An antibody Fv against a Lactobacillales acyltransferase

A protein surface that mixes aromatic and aliphatic side chains with polar loops poses a double problem. A binder must cover the nonpolar groups closely enough to displace water, while compensating the polar groups that lose their water in the process. The site considered here, on an acyltransferase from Lactobacillales, was a surface of this kind, and the binder was an antibody Fv. All structures and outcomes were computed rather than measured, with each effect on binding judged from a predicted complex.

The target sequence, which may be one domain of the enzyme: MLVEKSGKVIIGNRVFFNNFCSINAMLSVTIDDDCIFGENVKIYDHNHCYQDRSQSISKQGFSTAAIQIGRNCWIGSQVTILKGVTIGDNSIIGAGVVVYQDVPENSIILSNGEIRKYG

The starting design: VH: EVQLVQSGAEVKKPGASVKVSCKASGYTFELSIFHWVRQAPGQGLEWIGGISLLNGYTVYRRKFQGRVTMTADTSTSTVYMELSSLRSEDTAVYYCARYDLLEKEEVWGQGTLVTVSS VL: DVQVTQSPSSLSASVGDRVTITCRSSQSPPKRIFLLGLSWYLHKPGKAPQLLIYEVSKRASGVPDRFSGSGSGTDFTLTISSLQPEDFATYYCMQADPIRYTFGQGTKVEIK

Computed backbone of the complex, before any changes:
């Protein structure tokens, strides 16, 4: 697993990352206990700024927002987790999903993007 | 309706390996956990290990660690258990079971007799 | 590692009897809504195991009302309120955590 950071990364106990995962933190990424990640999961707490059309994108800096991943989450292969997302405890993220909004606790996001709560 | 069909009975010599397949008929959900459980003659149920199809995470019972490998082929909806360095005490009926995390349903295969004898 | 112990190892009963089987776990089952939790299975020779109860007290689909589960902490009970001829089998408790299954030793229920 590749970790590139200018920010803070905190990873809890018994967290498993399959092959080719990366965490790219400019602000903060926290992962609580017992999470299991599939292959090639990408985590970014930042994005390039692009709204100033008088400058190239590479010169506009970054917007950041912290990422928090709760306890006992199962993250599918090829998932991308974007800035500012909170994933609640006991949630499952289907393979290939791009997570750009908060996920409540005890939720399943299916591979087709459909969200179901259970419990 | 999901059904699990396992590969046929096997006779092996000590020291060999066996690979048992478990094919899910019908639709296979990625939110499945497959388990392998065996019963040797006169013994209770013994869990061998499990594999999550969501993310490839595997857990093996400690006594099998190093001798068992569980894999899946999502394109054919098939999971496999390979047990190496076979001993006579590995003679058993081997079952696969599928647990659906969304529907909370469990389905079992028919079992595969593996006999280890010289 | 979790250890799961059943009692008794065997019992004899008549049709119509109330049967109680107990299960003790070395660790309290985690409350994980994705997994079976503390479960009970029925197993007959020549057939695959059958899930009866999951998450301590929830009956699996198609399981008759005479089967009930209860308990908390580390102590759990399967009750068969009125034993039927088809209930002659071996019963197992099982604890899941996270995808690990731990079976008890089994309880053989024999009809007198």
């Amino acid at each position: 697993m590749l970790v590139e950071k200018s920010g803070k990364v905190i990873i809890g106990n018994r967290v498993f990352f399959n092959n080719f995962c990366s965490i790219n933190a400019m602000l903060s990424v926290t992962i609580d206990d017992d999470c299991i990640f599939g292959e090639n999961v990408k985590i970014y707490d930042h994005n390039h700024c692009y709204q100033d059309r008088s400058q190239s994108i590479s010169k506009q800096g970054f917007s950041t927002a912290a990422i928090q991943i709760g306890r006992n989450c199962w993250i599918g292969s090829q998932v991308t987790i974007l800035k500012g997302v909170t994933i609640g405890d006991n949630s499952i993220i289907g393979a290939g999903v791009v997570v750009y909004q908060d996920v409540p606790e005890n939720s399943i996001i299916l591979s087709n993007g459909e969200i179901r709560k259970y419990g | 309706e999901v059904q699990l069909v396992q590969s046929g009975a096997e006779v092996k010599k000590p020291g060999a390996s066996v690979k048992v397949s478990c094919k899910a008929s019908g639709y296979t959900f990625e939110l499945s956990i497959f388990h392998w459980v065996r019963q040797a003659p006169g013994q209770g149920l013994e869990w061998i290990g499990g594999i999550s199809l969501l993310n490839g995470y595997t857990v093996y019972r400690r006594k099998f660690q190093g001798r068992v490998t569980m894999t899946a082929d999502t394109s054919t909806s098939t999971v496999y258990m390979e047990l190496s360095s076979l001993r006579s005490e590995d003679t058993a009926v081997y079952y696969c079971a599928r647990y659906d995390l969304l529907e909370k349903e469990e389905v079992w295969g028919q079992g595969t007799l593996v006999t280890v004898s010289s | 590692d979790v250890q799961v112990t059943q009692s008794p190892s065997s019992l004899s009963a008549s049709v119509g009897d109330r049967v109680t089987i107990t299960c003790r776990s070395s660790q309290s089952p985690p409350k994980r809504i994705f997994l079976l939790g503390l479960s009970w299975y029925l197993h007959k020779p020549g057939k695959a195991p059958q899930l009866l109860i999951y998450e301590v007290s929830k009956r699996a689909s198609g399981v008759p009302d005479r089967f009930s589960g209860s308990g908390s902490g580390t102590d759990f009970t399967l009750t068969i309120s009125s034993l039927q001829p088809e209930d002659f089998a071996t019963y197992y408790c099982m604890q899941a955590d996270p995808i690990r299954y731990t079976f008890g030793q089994g309880t053989k229920v024999e009809i007198k």

Heavy-chain residues carry the prefix H:, light-chain residues L:, and target residues no prefix. Numbering is sequential along each chain.

In the starting model, H:I33, H:L54, H:L101, L:P98 and L:I99 gathered around W74. L:F34 lay against N90, I92 and Y118, and H:Y57 against F16 and I36. Polar links included hydrogen bonds from H:E30 to S111 and from L:R32 to N72. Each candidate was made from the best design so far and compared with it.

The first candidate carried L:I99Y in CDR-L3, and its predicted effect was strongly negative. The isoleucine had rested on W74, whereas the tyrosine variant could not be placed reliably on the target. The larger ring may not have fitted the interface as it was then arranged. The starting design was retained.

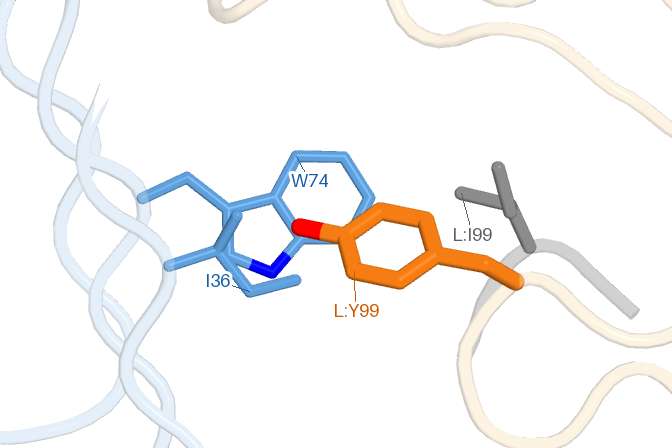
L:I99Y is shown near I36 and W74, with the old side chain gray, the new one orange and the target residues blue. Throughout, dashed lines are the polar contacts of just the one model drawn; only those that persist from model to model count as bonds in the text.

H:I33A in CDR-H1 was paired with L:I33F in CDR-L1, with a large negative predicted effect. H:I33 had touched W74, and L:I33 had touched N106 and Y118. No dependable complex emerged afterward. Alanine offers less surface and phenylalanine needs more room, but their contributions could not be separated.

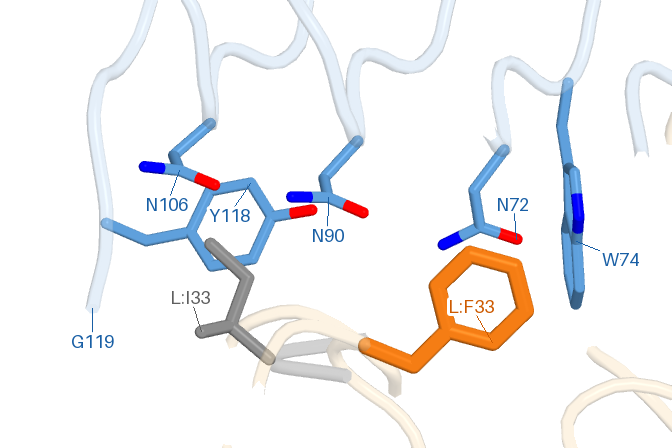
L:I33F is overlaid on the earlier pose, near N72, N90, N106 and Y118.

For H:L101I in CDR-H3 together with L:F34V in CDR-L1, the predicted effect was sharply negative. The leucine had covered W74 and I92, and the phenylalanine N90, I92 and Y118. The variant's placement was uncertain. Both replacements branch close to the backbone, and either might have reached this largely nonpolar patch less well.

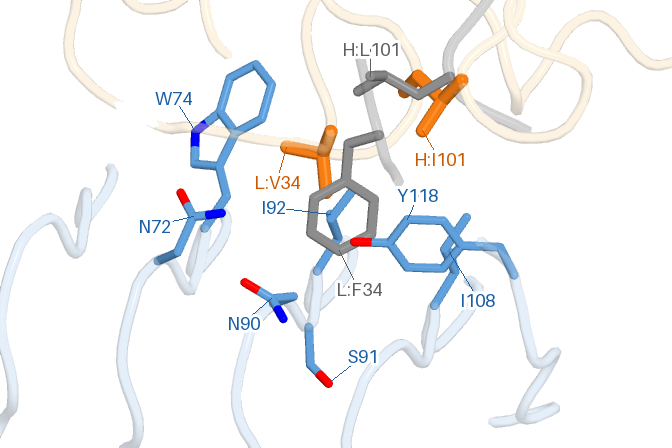
L:F34V and H:L101I are shown with W74, N90, I92 and Y118.

The next candidate combined L:R32N in CDR-L1 with L:I99Y, and the predicted effect was strongly positive. Where arginine had bonded to N72, the shorter asparagine hydrogen-bonded to the backbone of D34 and C73 and touched I36. Where isoleucine had met only W74, tyrosine spanned F16, N18, I36 and W74 and formed a hydrogen bond with the tryptophan. The Fv shifted, bringing H:L102 onto Y118 and L:K31 beside R14, while H:L54 left G94 and H:N55 lost its bonds to N18 and I36.

Since tyrosine alone had fared badly, its value evidently depended on the residue at L:32. A compact amide fastened to the target backbone may have permitted a pose with room for the ring. Both substitutions were carried forward.

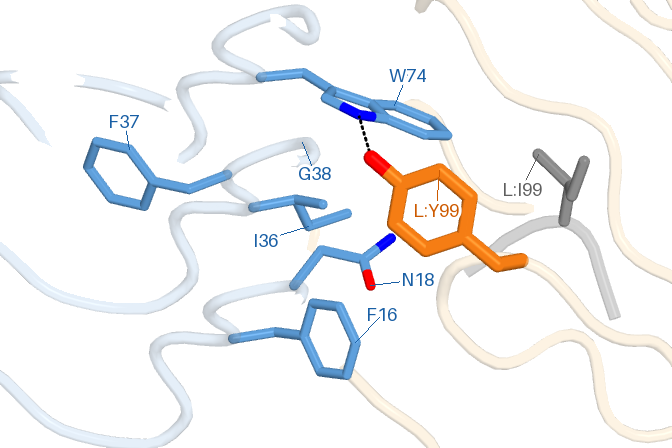
L:I99Y is shown in the new pose among F16, N18, I36, G38 and W74.

L:N32K, at the same CDR-L1 position, had a strongly negative predicted effect. The asparagine had engaged D34, C73 and I36, but with lysine the model settled on no trustworthy arrangement. Lysine, like the original arginine, is long and positively charged, which suggested that this part of the site suited a short, neutral group able both to donate and to accept hydrogen bonds.

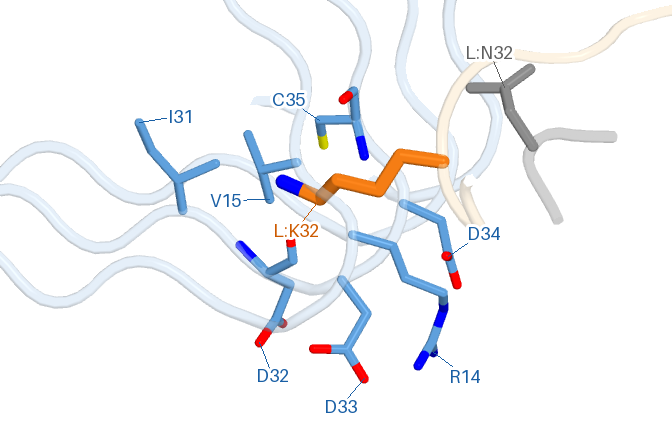
L:N32K is overlaid on the earlier pose, near R14, D33, D34 and C35.

With L:Y99M in CDR-L3, the predicted effect was large and negative. Methionine kept no consistent contact with the target, whereas tyrosine had reached F16, N18, I36 and W74. A flexible nonpolar chain apparently could not replace a flat ring bearing a hydroxyl group, and the tyrosine stayed.

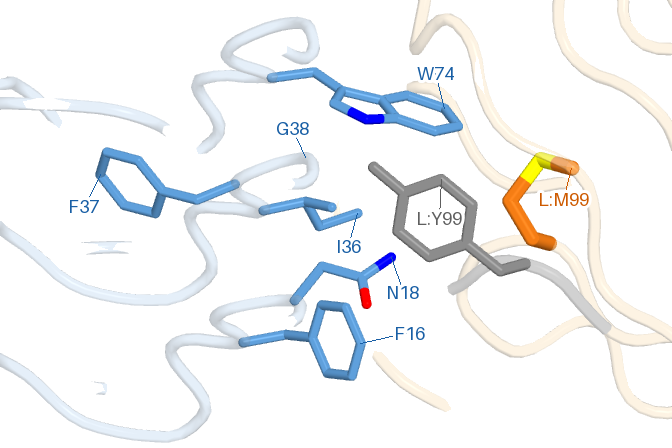
L:Y99M is shown with F16, N18, I36 and W74.

The substitution H:E30L in CDR-H1 gave a negative predicted effect. Glutamate had lain against L110 and hydrogen-bonded to both the side chain and the backbone of S111. Leucine cannot make those bonds with its side chain, and it found no stable contact in exchange. The carboxylate was probably what held this position against the target.

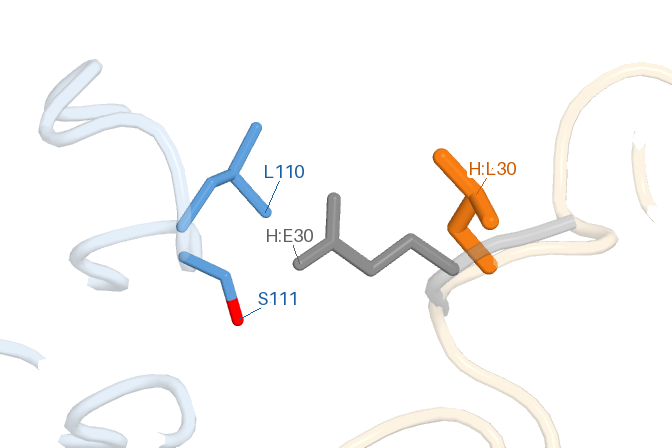
H:E30L is shown beside L110 and S111.

L:K31D in CDR-L1 and L:P98G in CDR-L3 were tried together, and their predicted effect was strongly negative. Lysine had touched the similarly charged R14, and proline had rested on F16 and I36. The variant had no reliable pose. Aspartate might be expected to complement an arginine, but glycine removes a packing surface and loosens the backbone, so the charge reversal could not be judged by itself.

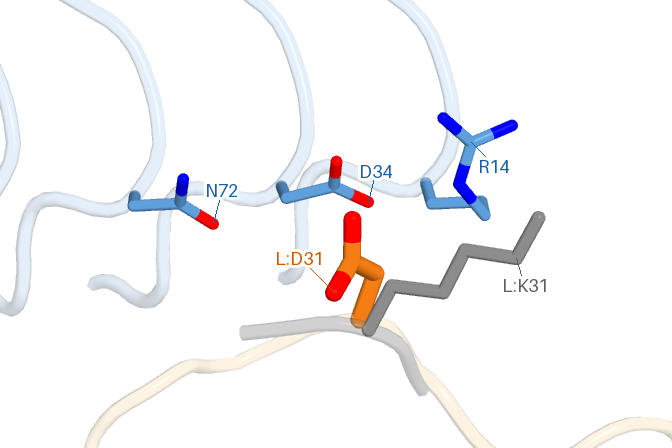
L:K31D is overlaid on the earlier pose, near R14, D34 and N72.

Combining H:L31G in CDR-H1 with L:F34T in CDR-L1 produced a large negative predicted effect. The leucine had contacted I108, and the phenylalanine had stretched across W74, N90, I92 and Y118. The new complex was too uncertain for contacts to be assigned. Both substitutions removed nonpolar surface, and either could have been responsible.

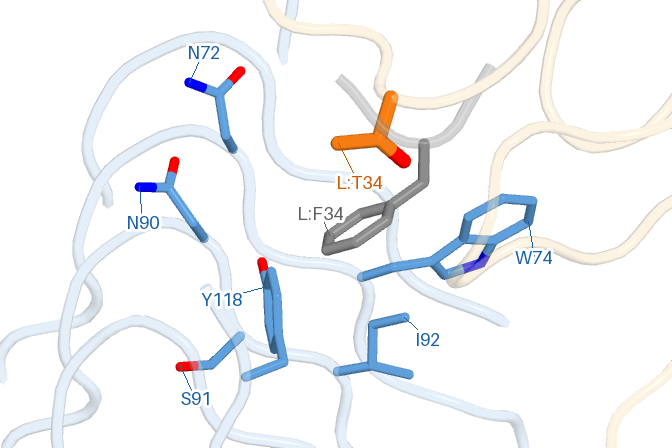
L:F34T is overlaid on the earlier pose, among W74, N90, I92 and Y118.

For H:L102V in CDR-H3, the predicted effect was essentially neutral. Valine touched I108 and Y118 just as leucine had, so this position seemed to tolerate a somewhat smaller aliphatic group. The best design so far kept its leucine.

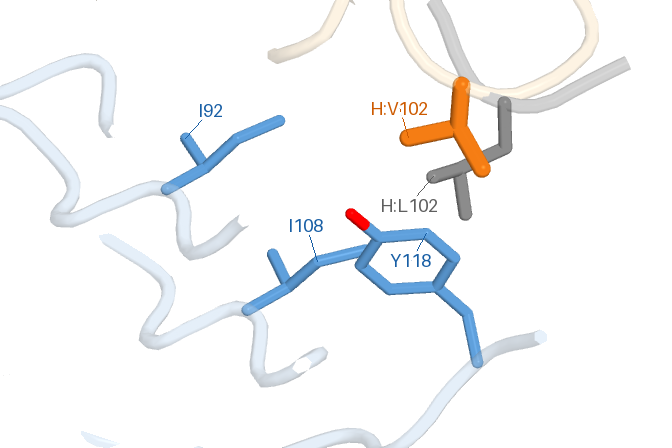
H:L102V is shown with I92, I108 and Y118.

The candidate bearing L:L35E in CDR-L1 showed a strongly negative predicted effect. Glutamate kept the leucine's neighbors, I36 and W74, and H:N55 even gained a contact with G76. The likely cost lay in the chemistry of the contact, because a carboxylate pressed against nonpolar side chains gives up water and receives little in return.

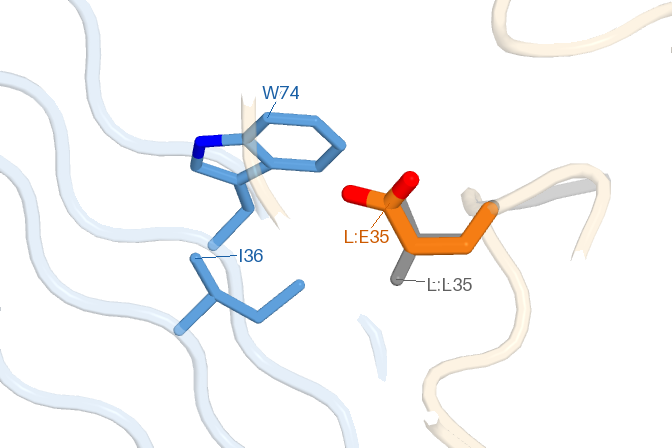
L:L35E is shown against I36 and W74.

When L:I33P in CDR-L1 accompanied L:Y99I in CDR-L3, the predicted effect was heavily negative. L:I33 had touched N72 and N90, while proline met N90, N106 and Y118. Isoleucine at L:99 retained only packing against W74. The Fv shifted, with L:K31 leaving R14 and both it and L:N32 bonding to N72, in an arrangement reminiscent of the start. Loss of the tyrosine was a plausible cause, although the proline may have contributed.

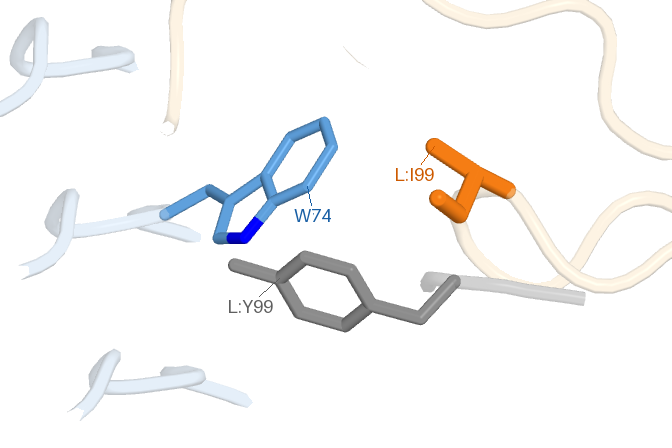
L:Y99I is shown in the new pose beside W74.

H:G56H in CDR-H2 had a positive predicted effect. The glycine backbone had hydrogen-bonded to S77, whereas histidine lacked that bond and only grazed A95. These contacts did not explain the gain. The candidate became the best design so far.

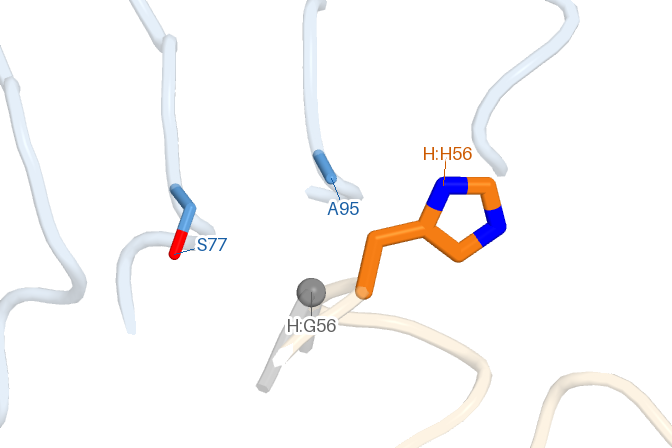
H:G56H is shown with S77 and A95.

At the neighboring CDR-H2 position, H:N55L gave a positive predicted effect and was carried forward. Like asparagine, leucine lay against W74 and bonded to S77 through its backbone, now specifically to the backbone of S77. H:H56 gained a backbone hydrogen bond to S77, and L:Y99 bonded to the backbone of G38. H:L54 moved from I92 to L110, which H:E30 no longer touched. Because the link to S77 needed no side-chain amide, a nonpolar group could presumably cover the tryptophan at a lower cost in lost hydration.

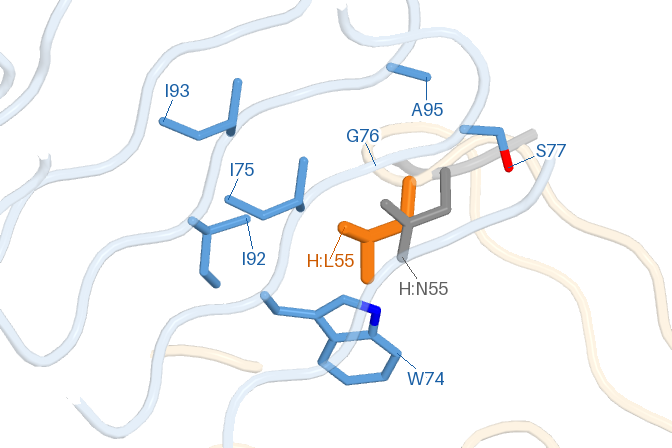
H:N55L is shown among W74, G76, S77, I92 and A95.

The adjacent CDR-L1 substitutions L:F34K and L:L35F had a strongly negative predicted effect. Phenylalanine at L:34 had covered W74, N90, S91, I92 and Y118, of which lysine kept only Y118. The new ring at L:35 touched W74 but lacked the leucine's contact with I36. H:I33 and H:L101 also came away from W74. Gains elsewhere, at L110, Y118 and N72, apparently did not offset the poorer cover of the nonpolar center, though neither substitution could be blamed alone.

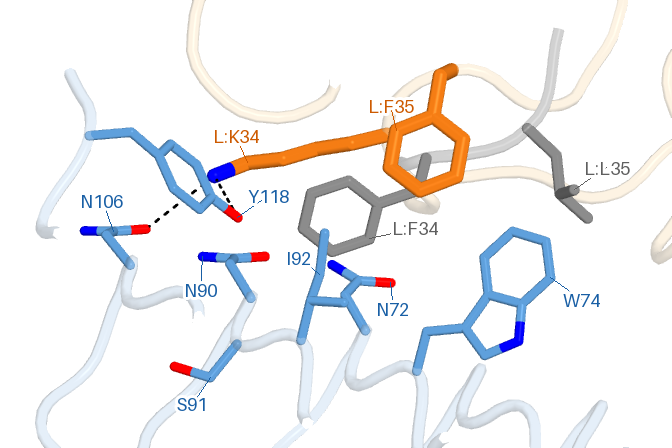
L:F34K and L:L35F are shown with W74, N90, S91, I92 and Y118.

H:L55F in CDR-H2 left predicted binding about the same. Phenylalanine kept the contact with W74 and extended to G76 and I92, but both it and H:H56 lacked the earlier bonds to S77. H:E30 lost its bond to the S111 backbone, and H:L101 left I92. Wider packing seemed roughly to balance these losses, and leucine was retained.

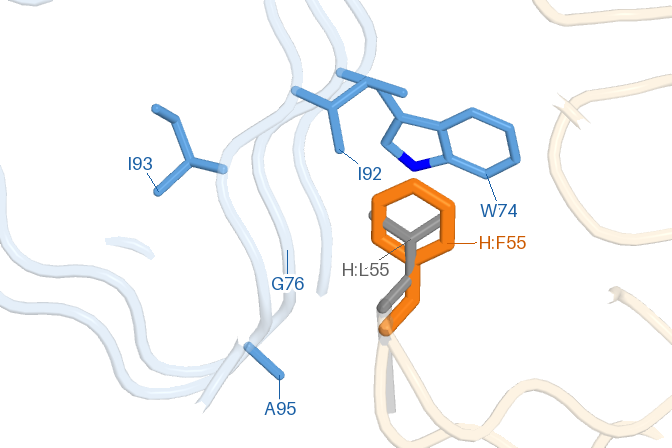
H:L55F is shown with W74, G76, I92 and A95.

With L:K31P in CDR-L1, the predicted effect was negative. Proline removed the positive charge beside R14 while still touching that residue and reaching D34. However, L:I33 lost a backbone hydrogen bond to N72, and H:L101 lost contact with W74. Constraining the loop may have cost more than relieving the repulsion saved, and the lysine was kept.

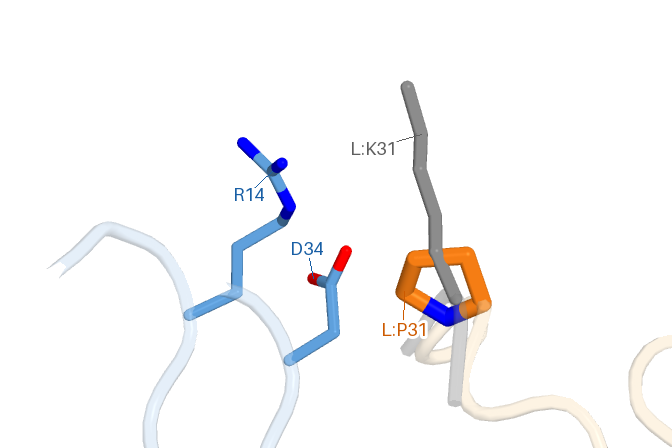
L:K31P is shown beside R14 and D34.

The best design overall carried L:R32N, L:I99Y, H:G56H and H:N55L. Their combined predicted effect relative to the start was strongly positive, and the interface was modelled with confidence.

Its sequence: VH: EVQLVQSGAEVKKPGASVKVSCKASGYTFELSIFHWVRQAPGQGLEWIGGISLLLHYTVYRRKFQGRVTMTADTSTSTVYMELSSLRSEDTAVYYCARYDLLEKEEVWGQGTLVTVSS VL: DVQVTQSPSSLSASVGDRVTITCRSSQSPPKNIFLLGLSWYLHKPGKAPQLLIYEVSKRASGVPDRFSGSGSGTDFTLTISSLQPEDFATYYCMQADPYRYTFGQGTKVEIK

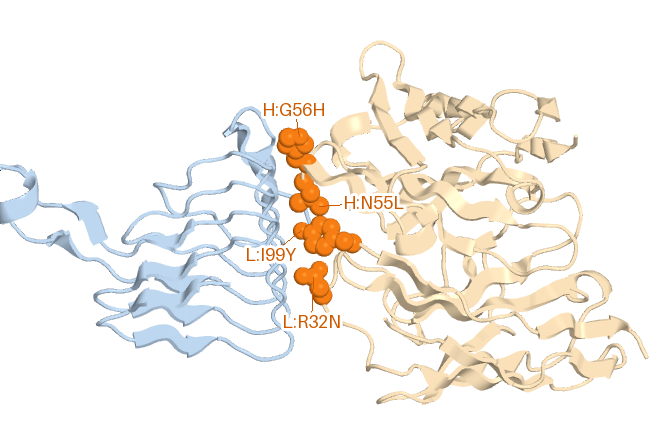
The whole final complex is shown with the target pale blue, the binder pale orange and the side chains that differ from the start as orange spheres.

Taken together, the predictions favored a binder that surrounded W74 and covered I36 and I92 with uncharged, largely nonpolar side chains. H:I33, H:L55, H:Y57, H:L101, L:F34, L:L35 and L:P98 supplied much of that cover. Leucine and phenylalanine served about equally at H:55, as did leucine and valine at H:102 against I108 and Y118. Histidine was preferred to glycine at H:56, for no clear structural reason.

Around that center, the favored polar groups had specific partners. Asparagine at L:32 engaged the backbone of D34 and C73, and glutamate at H:30 engaged S111. Tyrosine at L:99 joined broad packing to hydrogen bonds with W74 and G38, but it was favored only in the company of L:N32.

The predictions argued against a long cationic residue at L:32 alongside that tyrosine, a carboxylate at L:35, methionine at L:99, leucine at H:30 and proline at L:31. Every candidate that replaced L:F34 also fared much worse, although each carried another substitution, so keeping its aromatic ring was the cautious choice.